# Nanobody variants against a Ferrimonas DUF1488 protein

The target is a DUF1488 domain-containing protein from Ferrimonas: MNQQILFNDQLSVNWPQQWIEFTAMVAGQRVGCFIALPTLAHLSDTDIGNEEQAIQAFERLRFDLEEEAETLIEEENFDAQGRIWLHHPAI

The starting binder is a nanobody, numbered sequentially along its chain: QLQLVESGGGLVQAGGSMRLSCAASGSIDNYLNGWHRQAPGKQRELVAAILLGGKSYDDSVKGRFTISRDNTKNTVYLQMNSLKVEDTAVYYCARRDPYEPGDEEYWGQGTQVTVSS

Structure prediction before any mutation:
């Protein structure tokens, strides 16, 4: 299935719940993509102690994270609310 | 209902060390487990979180505190070194499904840590 998948630059960090959200546009529909901050710290091999550091770690890996999200979207691997979770251990 | 029970708190002198434990009545695998603290008159704040092999720490404790877990015992630990008077608080453990934003969090009842100068 050929679909145009586009990401914007906006990031939303939820520090108390320890995740960061980025957004894909899939054929004009918004899809939320999420990764947990401890996972991001592990993948980036850096410490994450605040929202600014979470954003910095994401930006260093943005290309890889967006590629992973694209793959999950193409596989239609959405949760029950239509969202994409990177590195979900139950998948 | 999942039950979380903290232990290991108490009185310690500044510069000292202490280890907190959080025993869960069910699995902690594949969940975000965290330690939070609340000092008198302040809001509860995240201290450290662990998910699988990944860890994150608030800047106020980075380099001094270490979160870890033992999945065979369903227990999460917080090793606290180089303690400061500012670390005095009730420490709570929590478990949340990181893959369901807005889902119910489970909290323990808390354990008091008091750091004296």
């Amino acid at each position: 299935m050929n679909q145009q998948i586009l990401f914007n630059d906006q990031l939303s960090v939820n520090w108390p719940q320890q995740w960061i959200e980025f957004t894909a546009m899939v054929a004009g529909q918004r899809v939320g993509c999420f990764i947990a901050l401890p996972t991001l710290a592990h993948l980036s091999d850096t410490d994450i102690g605040n929202e600014e550091q979470a954003i910095q770690a994401f930006e260093r890996l943005r290309f890889d994270l967006e590629e992973e999200a694209e793959t999950l979207i193409e596989e239609e691997n959405f949760d029950a609310q239509g969202r994409i979770w990177l590195h979900h251990p139950a998948i | 209902q999942l039950q979380l029970v903290e232990s290991g708190g108490g009185l310690v002198q500044a510069g000292g060390s202490m280890r907190l434990s959080c025993a869960a009545s069910g699995s902690i695998d594949n969940y975000l487990n965290g330690w939070h603290r609340q000092a008198p008159g302040k809001q509860r704040e995240l201290v450290a979180a662990i998910l699988l092999g990944g860890k994150s720490y608030d800047d106020s404790v980075k380099g001094r505190f270490t979160i870890s877990r033992d999945n065979t015992k369903n227990t999460v630990y917080l090793q606290m070194n180089s303690l400061k008077v500012e670390d005095t608080a009730v420490y709570y453990c929590a478990r949340r499904d990181p893959y369901e934003p807005g889902d119910e969090e489970y909290w323990g009842q808390g354990t008091q840590v008091t750091v004296s100068s």

All structures and binding outcomes are computed predictions, with no experimental support.

## CDR2 and CDR3 across the target surface

The first candidate combines G54→L, E100→Y and P101→Q. Binder G54 grazes target P38 and H42, E100 has no steady partner, and P101 rests against target W19, F34 and W85. Together the replacements greatly weaken the predicted interaction, and no reliable bound arrangement emerges. Polar glutamine may suit the aromatic cluster less well than a proline ring, although its effect is not isolated.

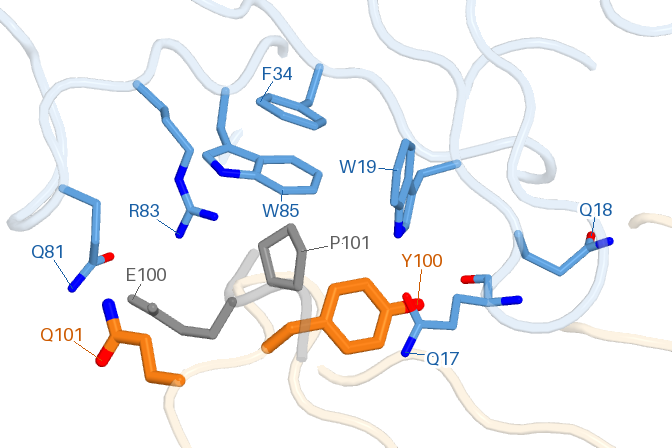
P101→Q and E100→Y overlaid on the earlier pose near target W19, F34, R83 and W85, with old side chains gray, new ones orange and target residues blue. In every panel, a dashed line is a polar contact in that particular model; the text goes by what most predictions agree on, which may be fewer bonds.

The binder is next altered by L51→R, S56→W and E100→Q. Its L51 and S56 lie against target P38, S56 also hydrogen-bonds to target Q18, and E100 is unengaged. The modelled grip is much looser than at the start, and the candidate cannot be placed with confidence. Crowding near target P38 is one possible cause.

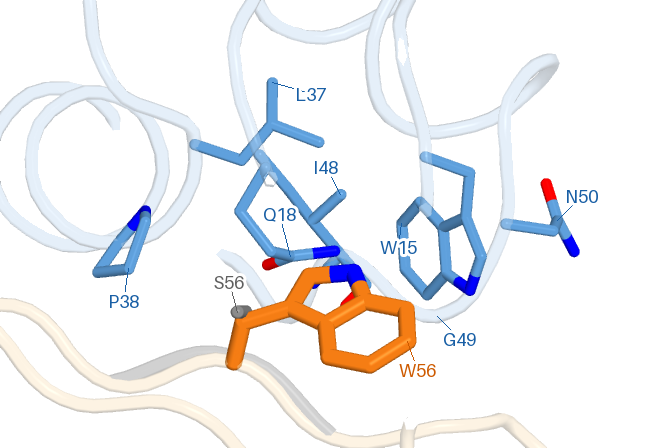
S56→W overlaid on the earlier pose near target Q18, L37, P38 and I48.

A49→Y, D58→S and Y99→E come together. Binder A49 contacts target Q18, D58 brushes target W15 and G49, and Y99 meets target W85, H88 and P89. One would expect this candidate to bind far more weakly than the start. Its placement is uncertain. A charge beside those rings, or extra bulk at binder position 49, could be responsible.

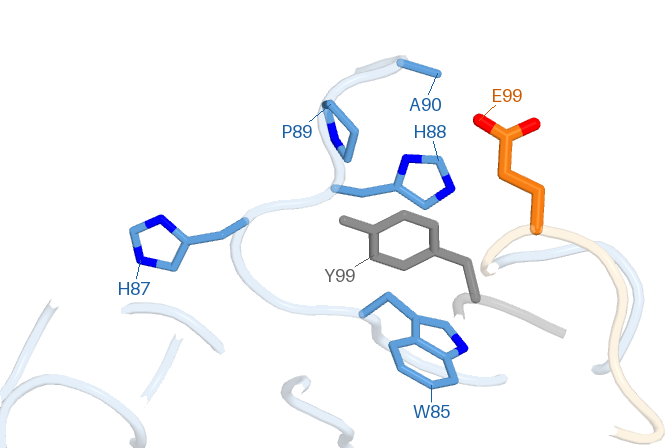
Y99→E overlaid on the earlier pose near target W85, H88 and P89.

Another candidate joins A49→Y to R96→I and Y99→S. Besides the contacts of A49 and Y99 just described, this affects binder R96, which leans on target Q17 and hydrogen-bonds to its backbone. The predicted association is weaker than in the starting design, which remains the best design so far. Without a dependable pose, the loss cannot be traced to a particular contact.

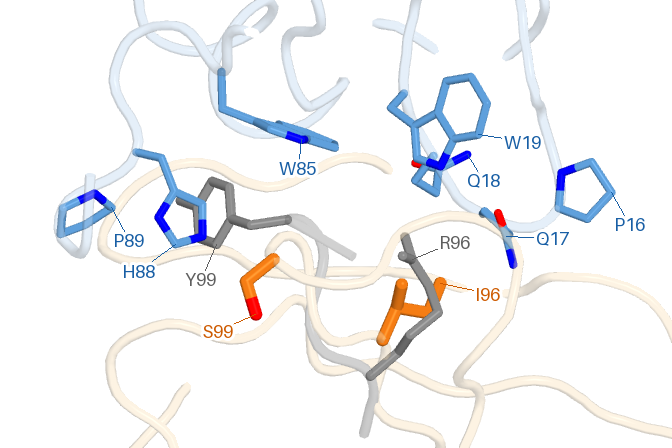
Y99→S and R96→I with target Q17, W85, H88 and P89.

## Loop positions and target H42 and W85

G53→H adds a side chain where the binder only skims target H42. The computed interaction is strengthened, and the replacement is carried forward. Binder H53 now lies against target H42, probably supplying contact surface that glycine lacks.

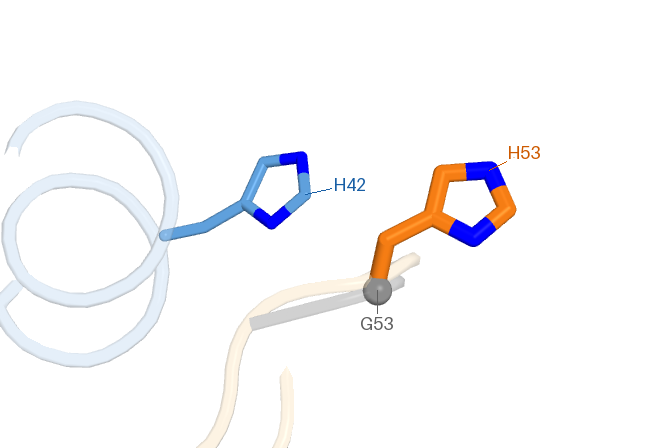
G53→H beside target H42.

Y99→P replaces a binder tyrosine that, in this design, touches target W85 and H88. Predicted binding improves over the best design so far, and P99 is kept. Proline retains the contact with target W85, while binder R96 loses its hydrogen bond to the target Q17 backbone. A compact, nonpolar ring may suit the tryptophan and stiffen CDR3, which the earlier glutamate and serine would not do.

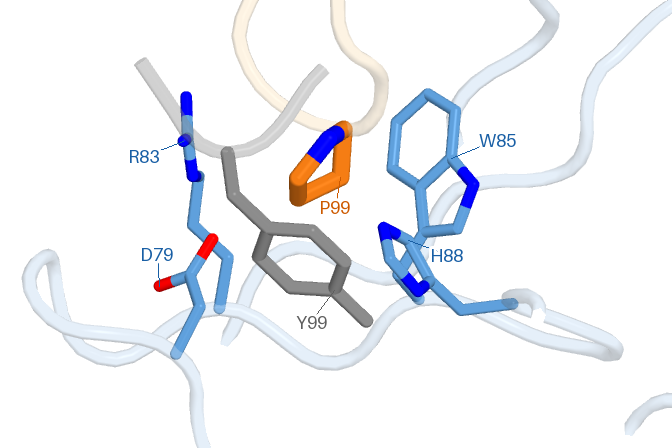
Y99→P near target W85 and H88, with the old binder overlaid on the new pose.

## CDR1 and CDR2 around target P38

Y31→M changes a CDR1 residue with no lasting target contact. It leaves the predicted interaction about the same and is not adopted. Methionine also stays clear of the target. Elsewhere, binder R96 regains its hydrogen bond to target Q17, while binder E100 loses a salt bridge it has formed with target R83; these shifts may offset each other.

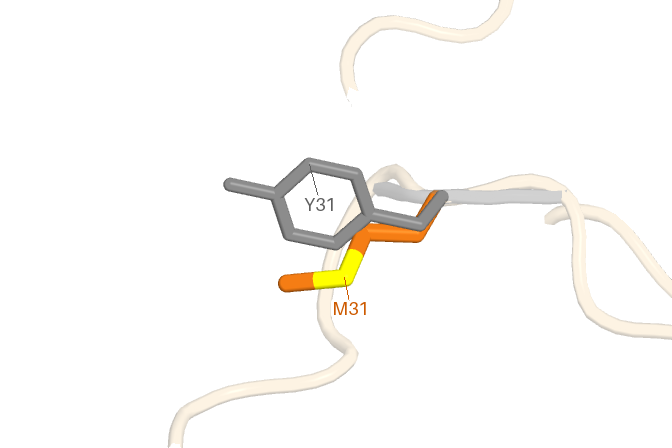
Y31→M, with no target residue near enough to be drawn.

The binder is then altered by L32→Q, at a leucine resting on target P38. Its predicted grip loosens sharply. Glutamine still reaches that proline, and binder L51 moves against it too, but binder N30 and L52 lose target P89, and the salt bridge to target R83 disappears. A polar amide may sit differently on the nonpolar ring and displace neighbouring loops.

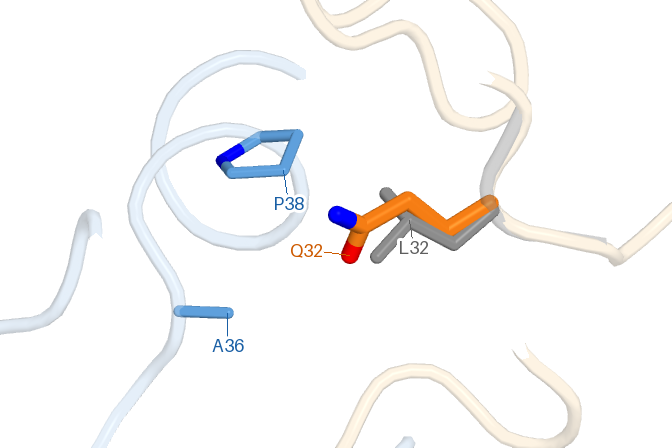
L32→Q near target A36 and P38, with the old binder overlaid on the new pose.

L51→Y, L52→F and H53→G change adjacent CDR2 residues. Binder L51 now only brushes target A36, P38, T39 and P89, while L52 contacts target P89 and H53 contacts target H42. This candidate is expected to bind more tightly than the best design so far, and all three replacements are carried forward with P99.

Binder Y51 covers target A36, P38 and H87 and hydrogen-bonds to H87, while F52 spans target H87 and P89. Binder D58 settles against target W15, although N30 and L32 give up their close contacts and G53 merely grazes target H42 and I91. The broader aromatic surfaces plausibly outweigh the loss of the binder histidine, but their separate contributions are unresolved here.

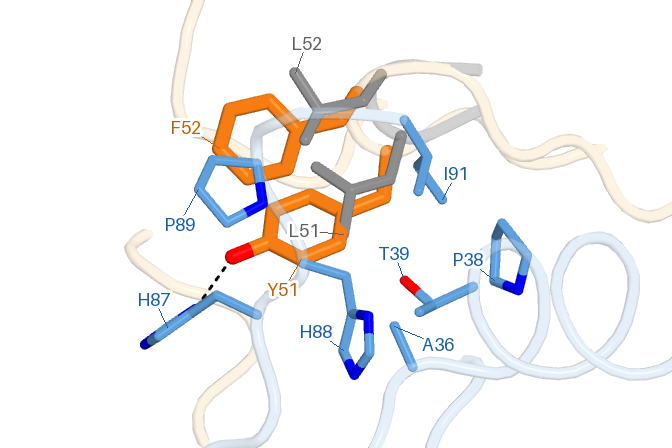
L51→Y and L52→F with target A36, P38, H87 and P89.

I50→M affects a CDR2 residue in marginal contact with target P38. The modelled association is about as strong as in the best design so far, and I50 stays. Methionine is equally peripheral, which probably explains why this hydrophobic exchange matters little.

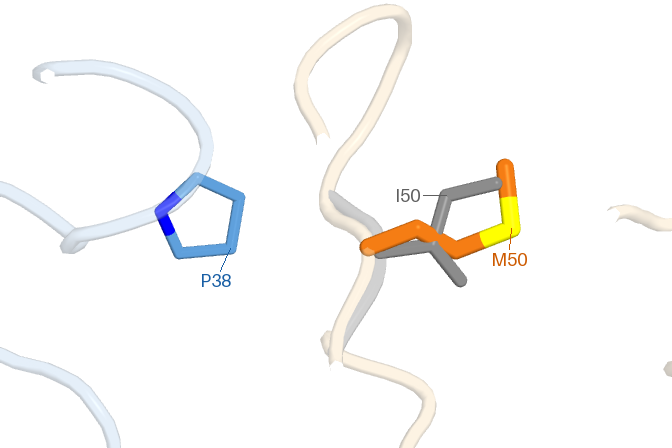
I50→M near target P38.

## CDR3 beside target R83 and W85

The next candidate carries G53→L, E100→S and G102→L. Binder G53 skims target H42 and I91, and G102 has no steady partner. Binder E100 lies against target R83 and W85 and forms a salt bridge with R83, despite the nearby negative charge of target D79. The predicted interaction is greatly weakened.

Binder L53 reaches target H42, S100 hydrogen-bonds to target R83, and L102 brushes the same arginine. Meanwhile, binder Y51 loses its packing with target H87, and D58 detaches from target W15. Giving up the charge pair may contribute, but replacing two glycines could also distort the loops.

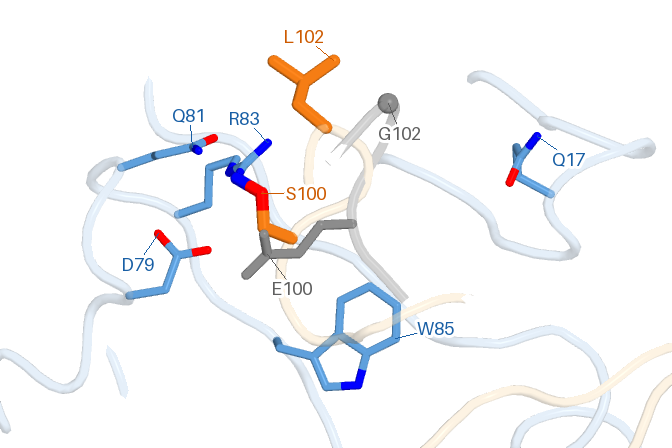
E100→S and G102→L with target D79, R83 and W85.

P98→F places an aromatic ring at a CDR3 position without a stable target contact. Computed binding deteriorates relative to the best design so far. Binder F98 reaches target W19, A36 and W85, and L32 returns to target P38. However, binder Y51, D58 and E100 lose their packing with target H87, W15 and W85, respectively. The new ring seems to gain its contacts at the expense of the surrounding fit.

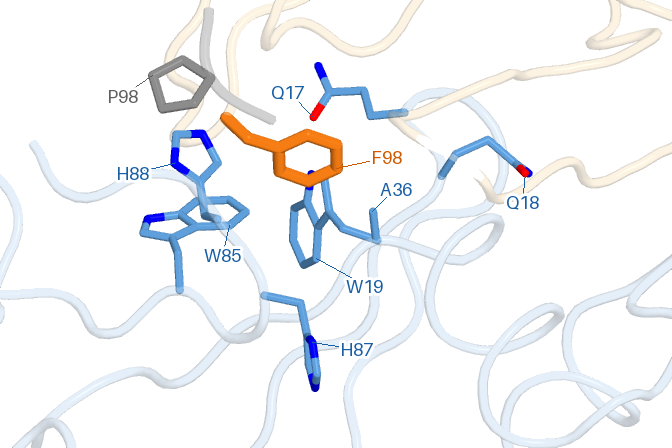
P98→F with target W19, A36 and W85.

## Loop contacts near target H87, Q17 and Q18

F52→L removes the binder ring that spans target H87 and P89. This weakens the predicted interaction, so F52 stays. Leucine holds only target P89. Binder P101 gains contact with target R83, but Y51 and D58 lose their packing with target H87 and W15. This single replacement supports a role for phenylalanine itself, perhaps in steadying the rest of CDR2.

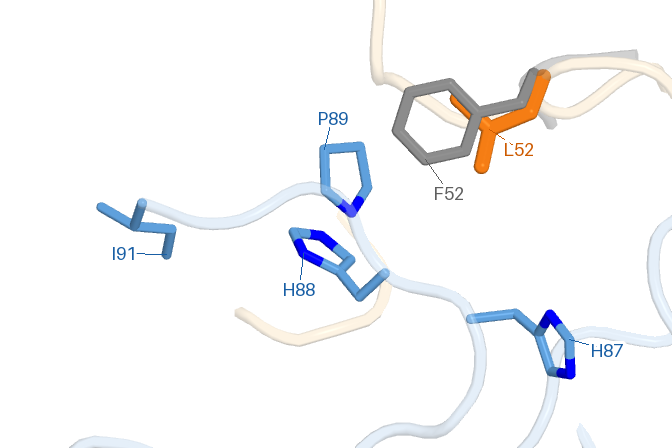
F52→L with target H87 and P89.

With S56→N, the binder is altered at a serine that hydrogen-bonds to target Q18 and touches target P38. Its modelled grip stays much as it was, and serine is retained. Asparagine keeps both contacts, reaches target L37 and I48, and hydrogen-bonds to the I48 backbone. These gains may be cancelled by lost packing between binder Y51 and target H87, and between binder E100 and target W85.

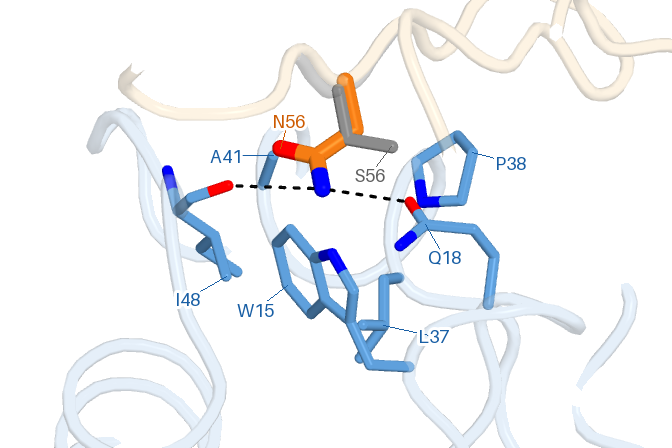
S56→N with target Q18, L37, P38 and I48.

L32→P, R96→L and P98→L are made together. Binder L32 lightly touches target Q17, Q18, A36 and P38, R96 leans on target Q17, and P98 is unengaged. One would expect far weaker binding than in the best design so far. Binder L98 meets target W85, but P32 has no steady contact and L96 scarcely reaches target Q17. Binder E100 moves clear of target D79, yet loses its salt bridge to R83 and its contact with W85. Adding one proline and removing another may reshape both loops, though no replacement can be singled out.

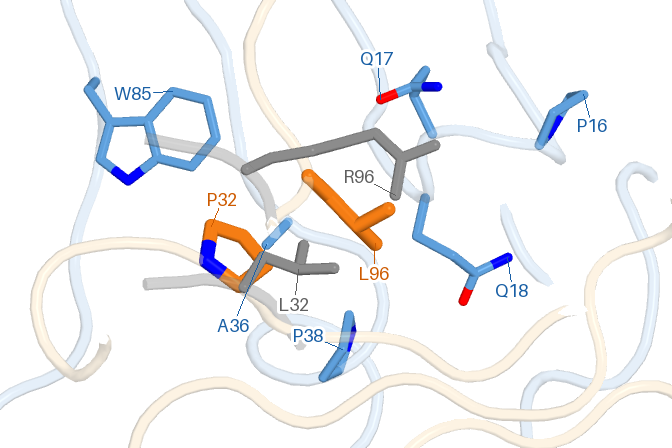
L32→P and R96→L with target Q17, Q18, A36 and P38.

S56→Y puts an aromatic side chain in place of the binder serine that meets target Q18 and P38. The predicted association is much weaker than in the best design so far, and no trustworthy pose results. Since asparagine is tolerated and the tryptophan-containing candidate also fares poorly, this site probably has room only for a modest side chain.

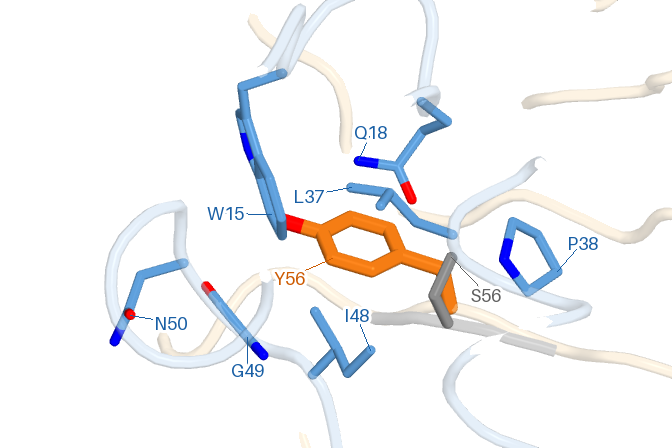
S56→Y overlaid on the earlier pose near target Q18, L37, P38 and I48.

## The whole interface

The best design overall differs from the start by L51→Y, L52→F and Y99→P. It has a confidently modelled interface and is predicted to bind far better than the starting nanobody.

Its sequence is: QLQLVESGGGLVQAGGSMRLSCAASGSIDNYLNGWHRQAPGKQRELVAAIYFGGKSYDDSVKGRFTISRDNTKNTVYLQMNSLKVEDTAVYYCARRDPPEPGDEEYWGQGTQVTVSS

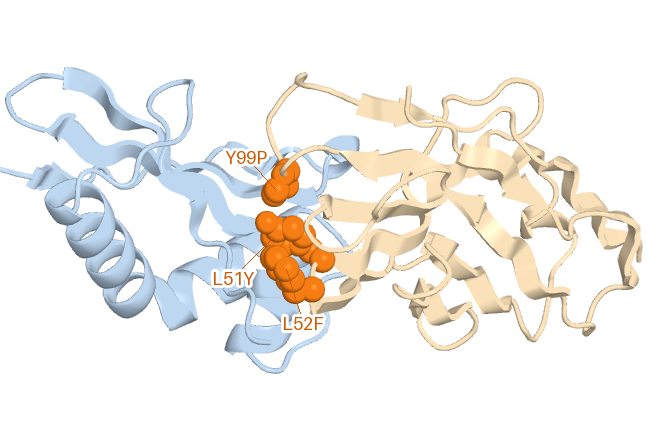
The whole complex, with the target pale blue, the binder pale orange and side chains that differ from the start as orange spheres.

The predictions favor aromatic residues at binder positions 51 and 52, covering target A36, P38, H87 and P89, with the more direct evidence for F52. In CDR3, they favor proline at 99 against target W85. The best design also keeps P101 against target W19, F34 and W85, and pairs its acidic E100 and D103 with target R83. Binder position 56 suits a small polar side chain that hydrogen-bonds to target Q18. Histidine at 53 helps in an earlier background, but the best design does without it.

Further modelled support, not tested residue by residue, comes from binder L46, A49, D58 and R96 around target W15, Q17 and Q18. Binder D59 hydrogen-bonds to target G49 and N50, and K62 forms a salt bridge with target D47.

The predictions disfavor bulky rings at binder positions 56 and 98, leucine in place of F52 and, in the background tested, glutamine at 32. Methionine at 31 or 50 makes little difference. Overall, they favor side chains that extend the contact surface while preserving the joint fit of CDR2 and CDR3.